Designing a minibinder against a Serratia winged helix-turn-helix protein

The target is a winged helix-turn-helix domain-containing protein from Serratia, or possibly one domain of it.

Target sequence: MIFIINGRVKFNEYEGTLESVNAPQNMQPLAAAACRLLSIFVRNNEMLIKRQQLLEEVWEERGLKGTNSNLNNYISLLRRHLAQLGETELIITYPRQGFKFVAKKLADTPLPNRKKNKT

Starting binder sequence: SLEQEERMILDFIRQLQEYVRRLKRELRGAGGRRARRLRRKIRQDIRDLRASFWRLRVVRQMMQ

Backbone model:
């Protein structure tokens, strides 16, 4: 899936990359855990997601140690990536509860056909 | 910081490689549906390892 966040940020879920829609040369790969967090958020826009659910889905279901410190660090990293692309308030912390992703516009497309112009 | 991100990635890689080794050991004794589930998990984990190594390279380049 490719997600377009607020018409400005392109998230390629399959490649695990973020880029500006207007400046694709600024593409950055995401660490795997950050990519999985963003995948969960874009599928649950405007829904509060509990810390326990994130710890389970990103770490514990894969046999990894999920700690609140790990989660906080990856949320912070993800915020930084988004801020570098102009989006500073997409992930809202609800203390002791979890996080909510709050995109004003969110569009998704399947990974398309190879982008081949015939001429 | 970039140094912190590098440490986070290295820790994730270490844990995931250890888990993959465990799944591969389990696969040796598995058949049928269980073997298919284990192979699927291993494939996903290997994909995540490749992505982690890619980001690690970028982070290390940025640290130079």
């Amino acid at each position: 899936m490719i997600f377009i966040i607020n018409g400005r940020v392109k998230f390629n879920e399959y490649e695990g990359t973020l880029e500006s829609v207007n400046a694709p040369q600024n593409m950055q790969p995401l660490a795997a855990a950050a990519c999985r967090l963003l995948s969960i958020f874009v599928r649950n826009n405007e829904m509060l997601i509990k810390r326990q659910q994130l710890l389970e889905e990103v770490w514990e279901e894969r046999g990894l140690k999920g700690t609140n410190s790990n989660l906080n660090n990856y949320i912070s990293l993800l915020r930084r990536h988004l801020a570098q692309l102009g989006e500073t308030e997409l992930i809202i912390t609800y203390p002791r509860q979890g996080f909510k992703f709050v995109a004003k516009k969110l569009a998704d497309t399947p990974l398309p056909n190879r982008k081949k112009n015939k001429t | 910081s970039l140094e912190q991100e590098e440490r986070m990635i290295l820790d994730f890689i270490r844990q995931l490689q250890e888990y993959v080794r465990r799944l591969k050991r389990e696969l040796r004794g598995a058949g049928g549906r269980r073997a298919r589930r284990l192979r699927r998990k291993i494939r996903q984990d290997i994909r995540d390892l490749r992505a982690s190594f890619w980001r690690l390279r970028v982070v290390r380049q940025m640290m130079q």

All the structures and outcomes discussed here are computed predictions, and none has been measured in an experiment.

1. Consider Phe12→Tyr/Ala51→Leu in the binder. Does it raise, lower, or preserve predicted binding? It raises it. On the first helix, Tyr12 still rests against target Ala32 and Leu64 but leaves Ala33. On the second, the longer Leu51 reaches target Gly16. Binder Arg47 also gains hydrogen bonds to the target's Glu13 and Tyr14 backbone, and Asp48 a salt bridge to target Arg36, suggesting a better-seated second helix. This variant becomes the template, the best design so far, on which further mutations are made.

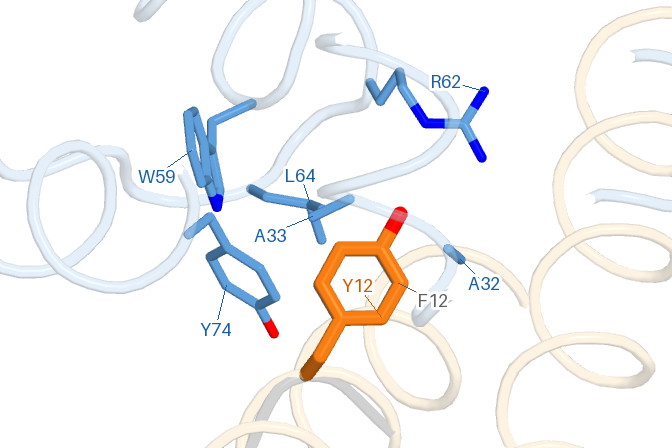
Phe12→Tyr, with the old side chain gray, the new one orange, and target residues including Ala32, Ala33 and Leu64 blue. The close-ups each come from a single predicted structure, whose polar contacts are dashed; the text goes by what most predictions agree on, which may be fewer bonds.

2. How does Glu5→Val/Tyr19→Met/Asp45→Ala stack up against the template? Far behind it on predicted binding. In the template, Glu5 lies against target Leu77, Tyr19 covers target Arg62 and Gly63, and Asp45 pairs with that arginine. Removing the acids may contribute, but the variant cannot be placed reliably, so its contacts are unknown.

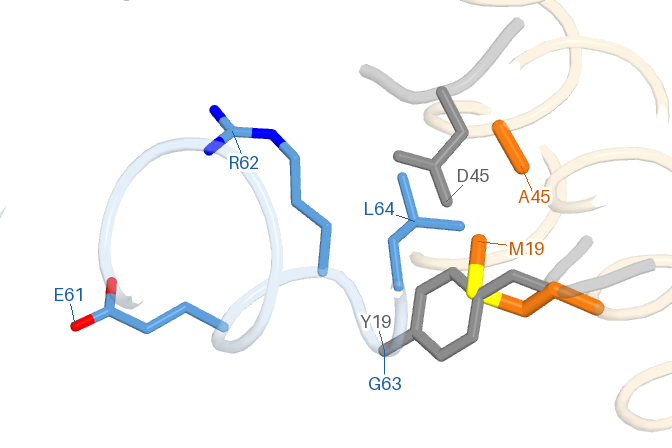
Tyr19→Met/Asp45→Ala near target Glu61, Arg62, Gly63 and Leu64.

3. Does Glu5→Ala/Asp48→Ser/Arg55→Gln compromise binding? Yes, severely, in the prediction. The template's Asp48 bridges target Arg36 and Arg62, while its Arg55 hydrogen-bonds to and lies along the target loop from Gln28 to Ala31. No trustworthy complex emerges, though a short, neutral serine could not reproduce those salt bridges.

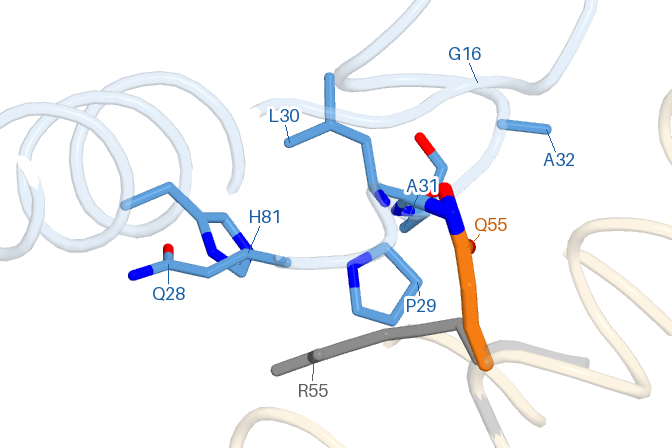
Arg55→Gln beside target Gln28, Pro29, Leu30 and Ala31.

4. What's the likely effect of Ile9→Leu/Asp48→Gln/Arg55→Ile? A large loss in predicted binding. Ile9 only grazes target Ala31 and Tyr74, so suspicion falls on removing Asp48's charge and Arg55's hydrogen-bonding group. With the variant's placement uncertain, that remains an inference.

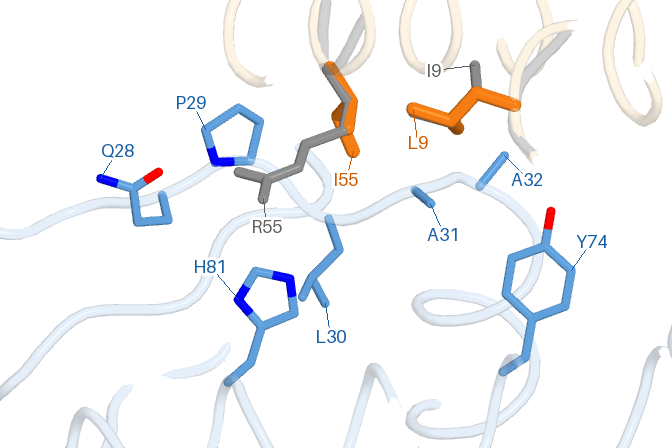
Arg55→Ile/Ile9→Leu laid onto the template's pose, near target Pro29, Ala31 and Tyr74.

5. Consider Gln15→Glu/Tyr19→Phe/Gln44→Lys. Does modelled binding rise, fall, or hold? It falls sharply. In the template, Gln15 hydrogen-bonds to the target's Lys65 backbone, Tyr19 meets target Arg62 and Gly63, and Gln44 skims target Arg36 and Arg62. Glutamate lacks glutamine's hydrogen-bond donor, but without a dependable structure the cause stays open.

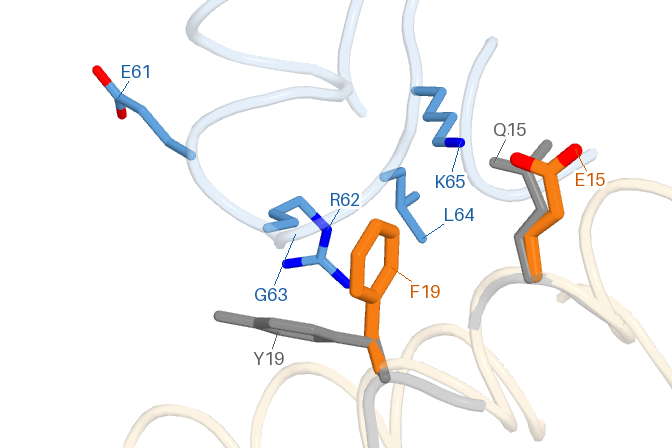
Tyr19→Phe/Gln15→Glu laid onto the template's pose, beside target Arg62, Gly63, Leu64 and Lys65.

6. How does Ser1→Arg/Leu16→Lys/Arg55→Phe compare with the template? It is predicted to fall behind. Phe55 gives up arginine's hydrogen bonds but reaches target Leu77 and His81. Target Arg80 gains a salt bridge from Glu5 and a faint touch from Arg1. Lys16 retains contact with target Leu64 and bonds to the Arg62 backbone, yet brings its positive charge close to that arginine's, a plausible penalty.

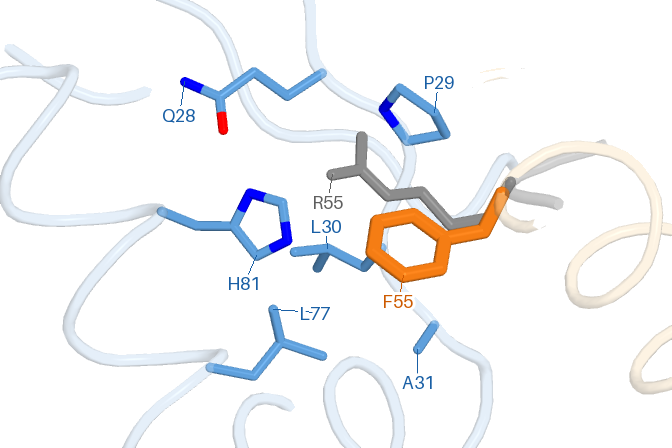
Arg55→Phe among target Pro29, Ala31, Leu77 and His81.

7. Does Glu5→Asp/Trp54→Arg/Arg55→Tyr compromise binding? No, it is predicted to strengthen it. Asp5 trades contact with target Leu77 for a salt bridge to Arg80. Arg54 loses tryptophan's contacts with target Thr17 and Met27, keeps Pro29, and hydrogen-bonds to the Glu15 and Gly16 backbone. Tyr55 drops arginine's loop hydrogen bonds and spans target Leu30, Ala31, Leu77 and His81. Arginine's donors seem suited to exposed backbone, though the credit cannot be divided. All three mutations enter the template.

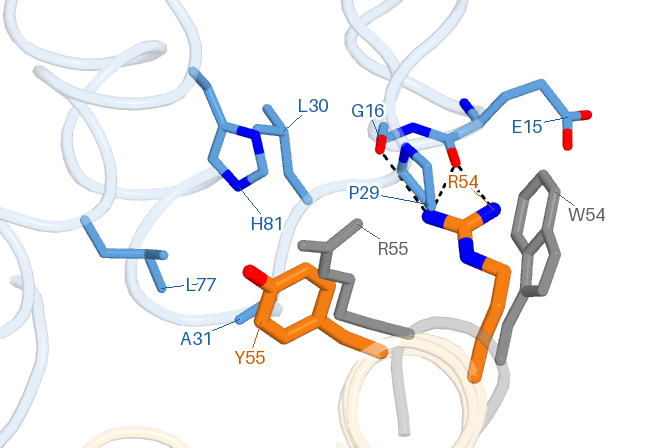
Arg55→Tyr/Trp54→Arg with target Glu15, Gly16, Pro29, Leu77 and His81.

8. What should we expect from Gln15→Lys/Gln44→Lys/Val58→Phe? No real change in predicted binding. Lys15 loses the hydrogen bond to target Lys65, while Lys44 engages target Arg62 and Phe58 firms up a marginal contact with target Pro29. Gains and losses may cancel, and the template stays.

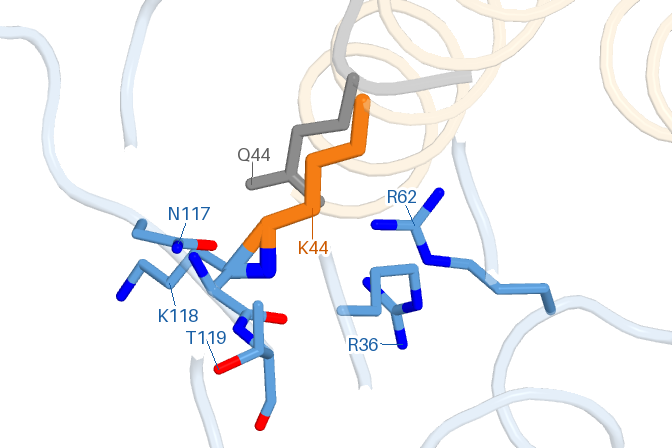
Gln44→Lys near target Arg36 and Arg62.

9. Take Tyr12→Val/Leu51→Phe. Does it raise, lower, or preserve computed binding? It lowers it greatly. Val12 touches target Tyr74 but abandons Ala32, Ala33 and Leu64. Phe51 adds target Glu15 and Gly16 to its Ala32 contact, while binder Arg47 loses its bond to target Tyr14. Valine may be too short for its site, and phenylalanine may crowd the target loop.

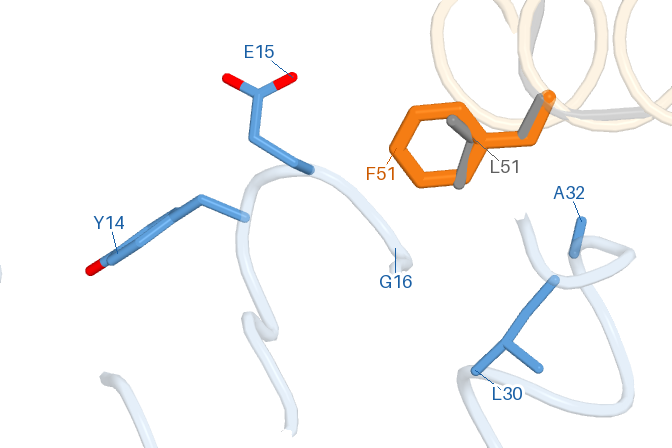
Leu51→Phe beside target Tyr14, Glu15, Gly16 and Ala32.

10. Where does Met8→Ile/Gln44→Glu/Val58→Leu stand against the template? Behind it, by prediction. Ile8 meets target Asn73 and Tyr74 as methionine does, Glu44 remains peripheral, and Leu58 sits more fully against target Pro29. These contacts do not explain the loss.

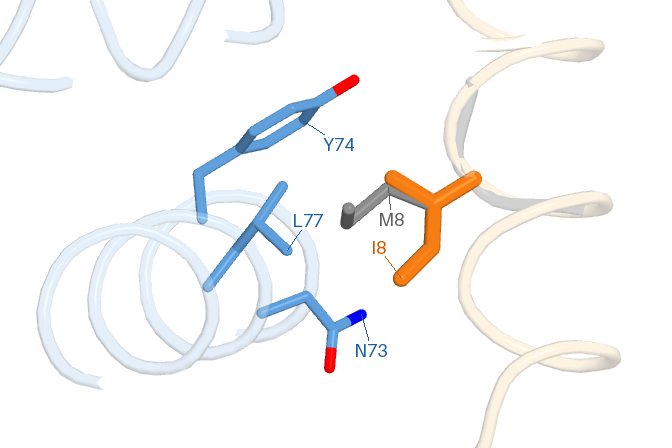
Met8→Ile against target Asn73, Tyr74 and Leu77.

11. Is binding compromised by Asp45→Ala/Leu51→Ala? Yes, it is predicted to weaken. The small alanines lose the salt bridge to target Arg62 and the contact with target Ala32, respectively. Binder Arg47 also releases the target's Glu13 and Tyr14 backbone, and Arg54 releases target Gly16. Since Arg47's bonds first appear alongside Leu51, the leucine may help position this helix.

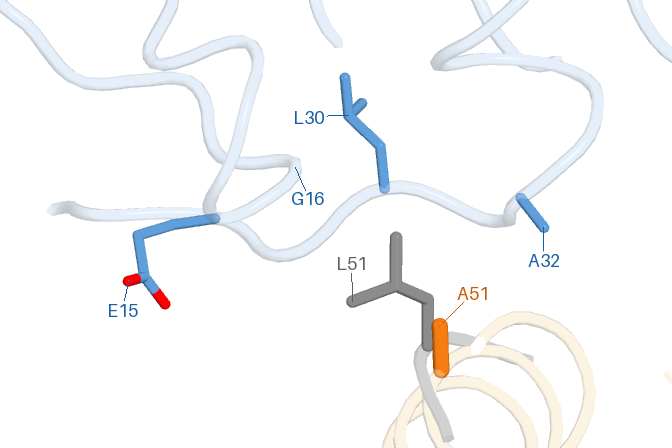
Leu51→Ala near target Glu15, Gly16, Leu30 and Ala32.

12. What's the likely effect of Gln44→His/Asp48→Gly/Val58→Leu? A loss in modelled binding. His44 gains a hydrogen bond to target Arg62 and Leu58 settles against target Pro29, but Gly48 forfeits the salt bridges to target Arg36 and Arg62. Those probably outweigh the gains, and glycine also tends to destabilize helices.

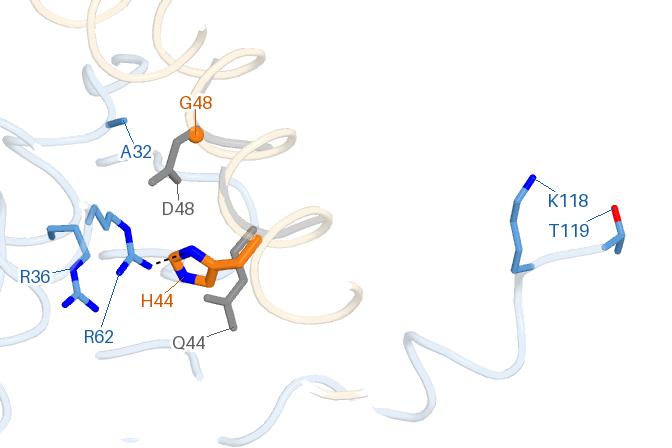
Asp48→Gly/Gln44→His with target Ala32, Arg36 and Arg62.

13. Consider Tyr12→Met/Tyr55→Phe. Does predicted binding rise, fall, or hold? It roughly holds. Met12 keeps target Leu64 and exchanges Ala32 and Ala33 for Trp59 and Tyr74. Phe55 leaves target Leu30 but retains Ala31, Leu77 and His81. Neither hydroxyl seems essential when a large hydrophobic side chain remains. The template keeps its tyrosines.

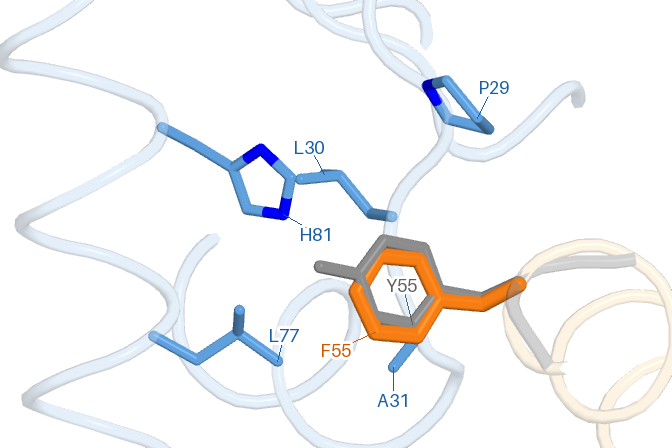
Tyr55→Phe among target Leu30, Ala31, Leu77 and His81.

14. How does Asp5→Glu/Tyr19→Ala/Ser52→Asn stack up against the template? Ahead of it on predicted binding. Glu5 keeps the salt bridge to target Arg80, and Ala19 gives up target Arg62 and Gly63. Asn52 hydrogen-bonds to the backbone of target Ala32, a residue serine only brushes. Binder Tyr12 shifts from target Ala32 to Trp59 and bonds to the Val58 backbone, while Leu51 reaches target Cys35. This refitting may more than repay the missing ring, and the variant becomes the template.

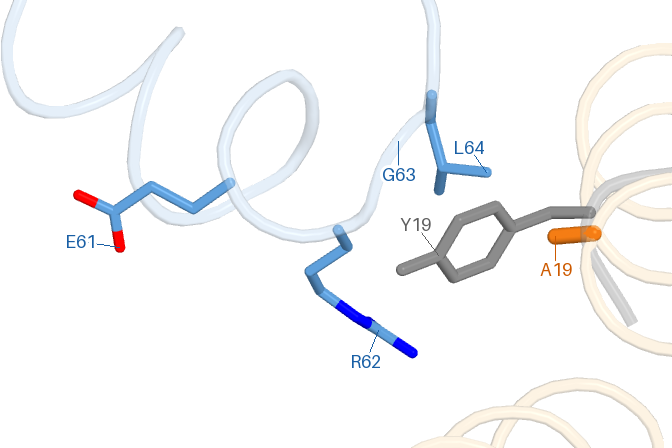
Tyr19→Ala beside target Arg62, Gly63 and Leu64.

15. Does Met8→Phe/Gln44→Ser/Asp45→Asn compromise binding? No, predicted binding is about the same. Phe8 adds target Leu77 and a backbone hydrogen bond with Tyr74. Target Arg62 loses its salt bridges to binder positions 45 and 48 but gains hydrogen bonds with Asn45 and Ser44, which also reaches target Arg36. These additions apparently compensate, and the template is unchanged.

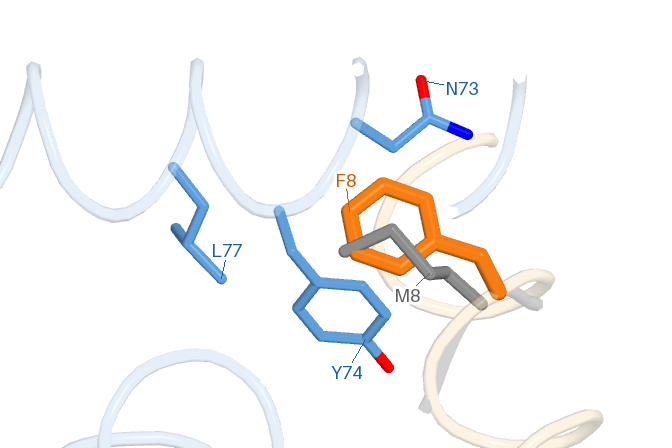
Met8→Phe against target Asn73, Tyr74 and Leu77.

16. What is Gln44→Glu/Arg47→Met/Asn52→Phe likely to do? Weaken predicted binding greatly. Glu44 gains a salt bridge to target Arg62, but Met47 and Phe52 replace hydrogen bonds to the target backbone with packing, Met47 against target Tyr14 and Phe52 against target Ala31, Ala32 and Tyr74. Binder Ile9 loses target Tyr74, and Tyr12 its bond to target Val58, suggesting that the bulky Phe52 disturbs the first helix's fit.

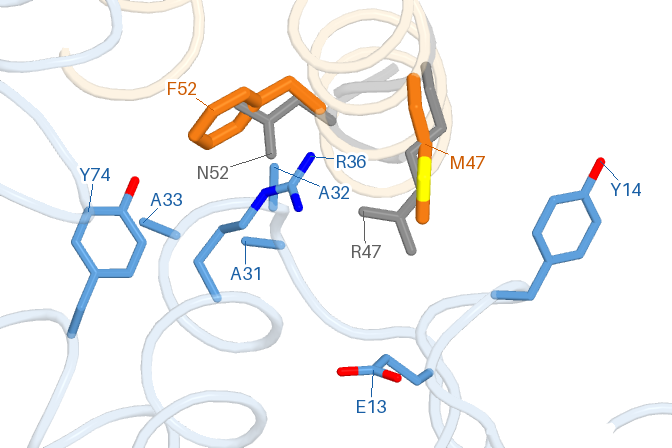
Arg47→Met/Asn52→Phe with target Glu13, Tyr14, Ala31, Ala32 and Tyr74.

17. Take Leu16→Thr/Arg47→Ile. Does it raise, lower, or preserve computed binding? It roughly preserves it. Thr16 retains little contact with target Leu64, and Ile47 cannot make arginine's bonds to target Glu13 and Tyr14, though binder Asn52 now also packs against target Ala32. The lost contacts therefore seem dispensable here. The template stays.

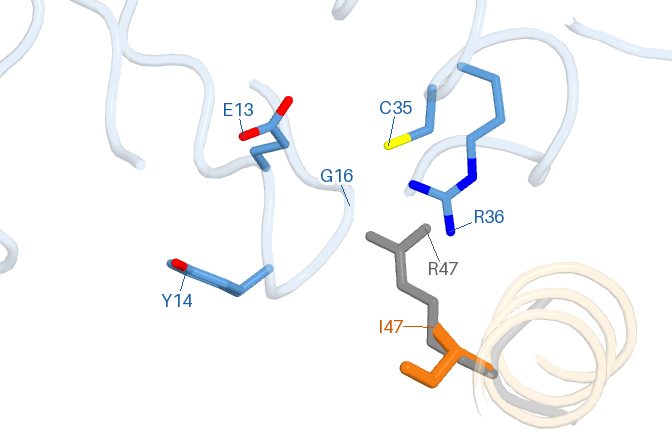
Arg47→Ile near target Glu13, Tyr14 and Arg36.

18. How does Glu5→Gln/Ile9→Gln/Arg47→Glu compare with the template? It trails in predicted binding. Gln5 loses the salt bridge to target Arg80, Gln9 swaps packing for a hydrogen bond at target Tyr74, and Glu47 loses arginine's bonds to the target backbone. Binder Tyr12 and Tyr55 also release target Val58 and His81, respectively. Several small losses may be adding up.

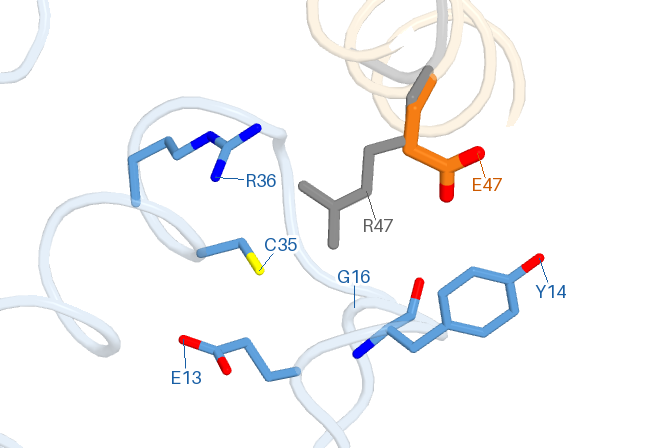
Arg47→Glu near target Glu13, Tyr14 and Arg36.

19. Is binding compromised by Asp45→Glu/Arg47→Phe/Tyr55→Arg? No, it is expected to stay about level. Glu45 still pairs with target Arg62, and Phe47 leans on target Tyr14 in place of hydrogen bonding. Arg55 leaves target Leu77, Arg80 and His81, but keeps Leu30 and Ala31 and bonds to the Pro29 backbone. Binder Glu5 exchanges its bridge to target Arg80 for contact with Leu77. The arrangements seem comparable, and the template is retained.

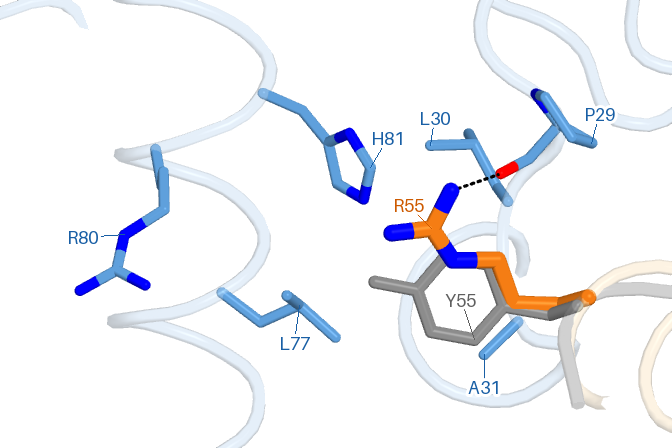
Tyr55→Arg among target Pro29, Leu30, Ala31, Arg80 and His81.

The best design overall is variant 14, predicted to bind far better than the start. It carries Phe12→Tyr/Tyr19→Ala/Ala51→Leu/Ser52→Asn/Trp54→Arg/Arg55→Tyr, with position 5 back at glutamate.

Final binder sequence: SLEQEERMILDYIRQLQEAVRRLKRELRGAGGRRARRLRRKIRQDIRDLRLNFRYLRVVRQMMQ

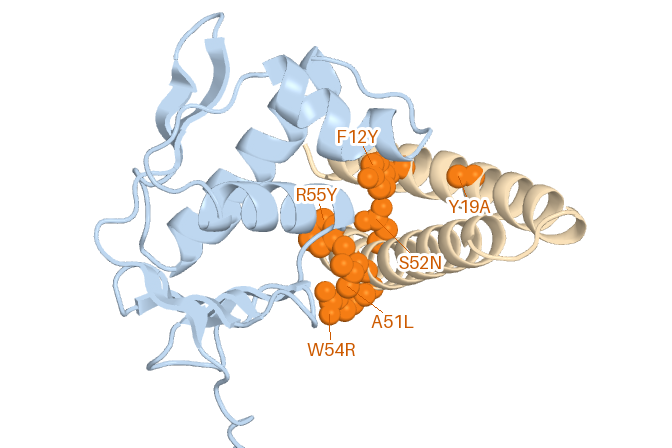
The whole final complex, with the target pale blue, the binder pale orange, and side chains that differ from the start as orange spheres.

So what does this target want from a binder? Every variant combines mutations, so each preference is an inference. On the binder's first helix, the predictions favor a large side chain at 12, tyrosine or methionine, against target Trp59 and Leu64. They also favor methionine or phenylalanine at 8 and isoleucine at 9, beside target Tyr74, and an acid at 5 near target Arg80, although that salt bridge can lapse without an overall cost.

On the second helix, they favor Asp48 facing target Arg36 and Arg62, supported by an acid or asparagine at 45. Leu51 and Asn52 fit around target Ala32, and Arg54 offers hydrogen bonds to the target's Glu15 and Gly16 backbone. Position 55 suits an aromatic ring or an arginine lying over target Ala31. Binder position 47 is more forgiving, accepting isoleucine or phenylalanine, and 19 needs no ring.

The predictions argue against replacing binder Asp48, removing the acid at 5, or shrinking 12 to valine or 45 to alanine. They likewise disfavor alanine or phenylalanine at 51, a bulky ring at 52, glutamine or isoleucine at 55, and a positive charge at 16 beside target Arg62.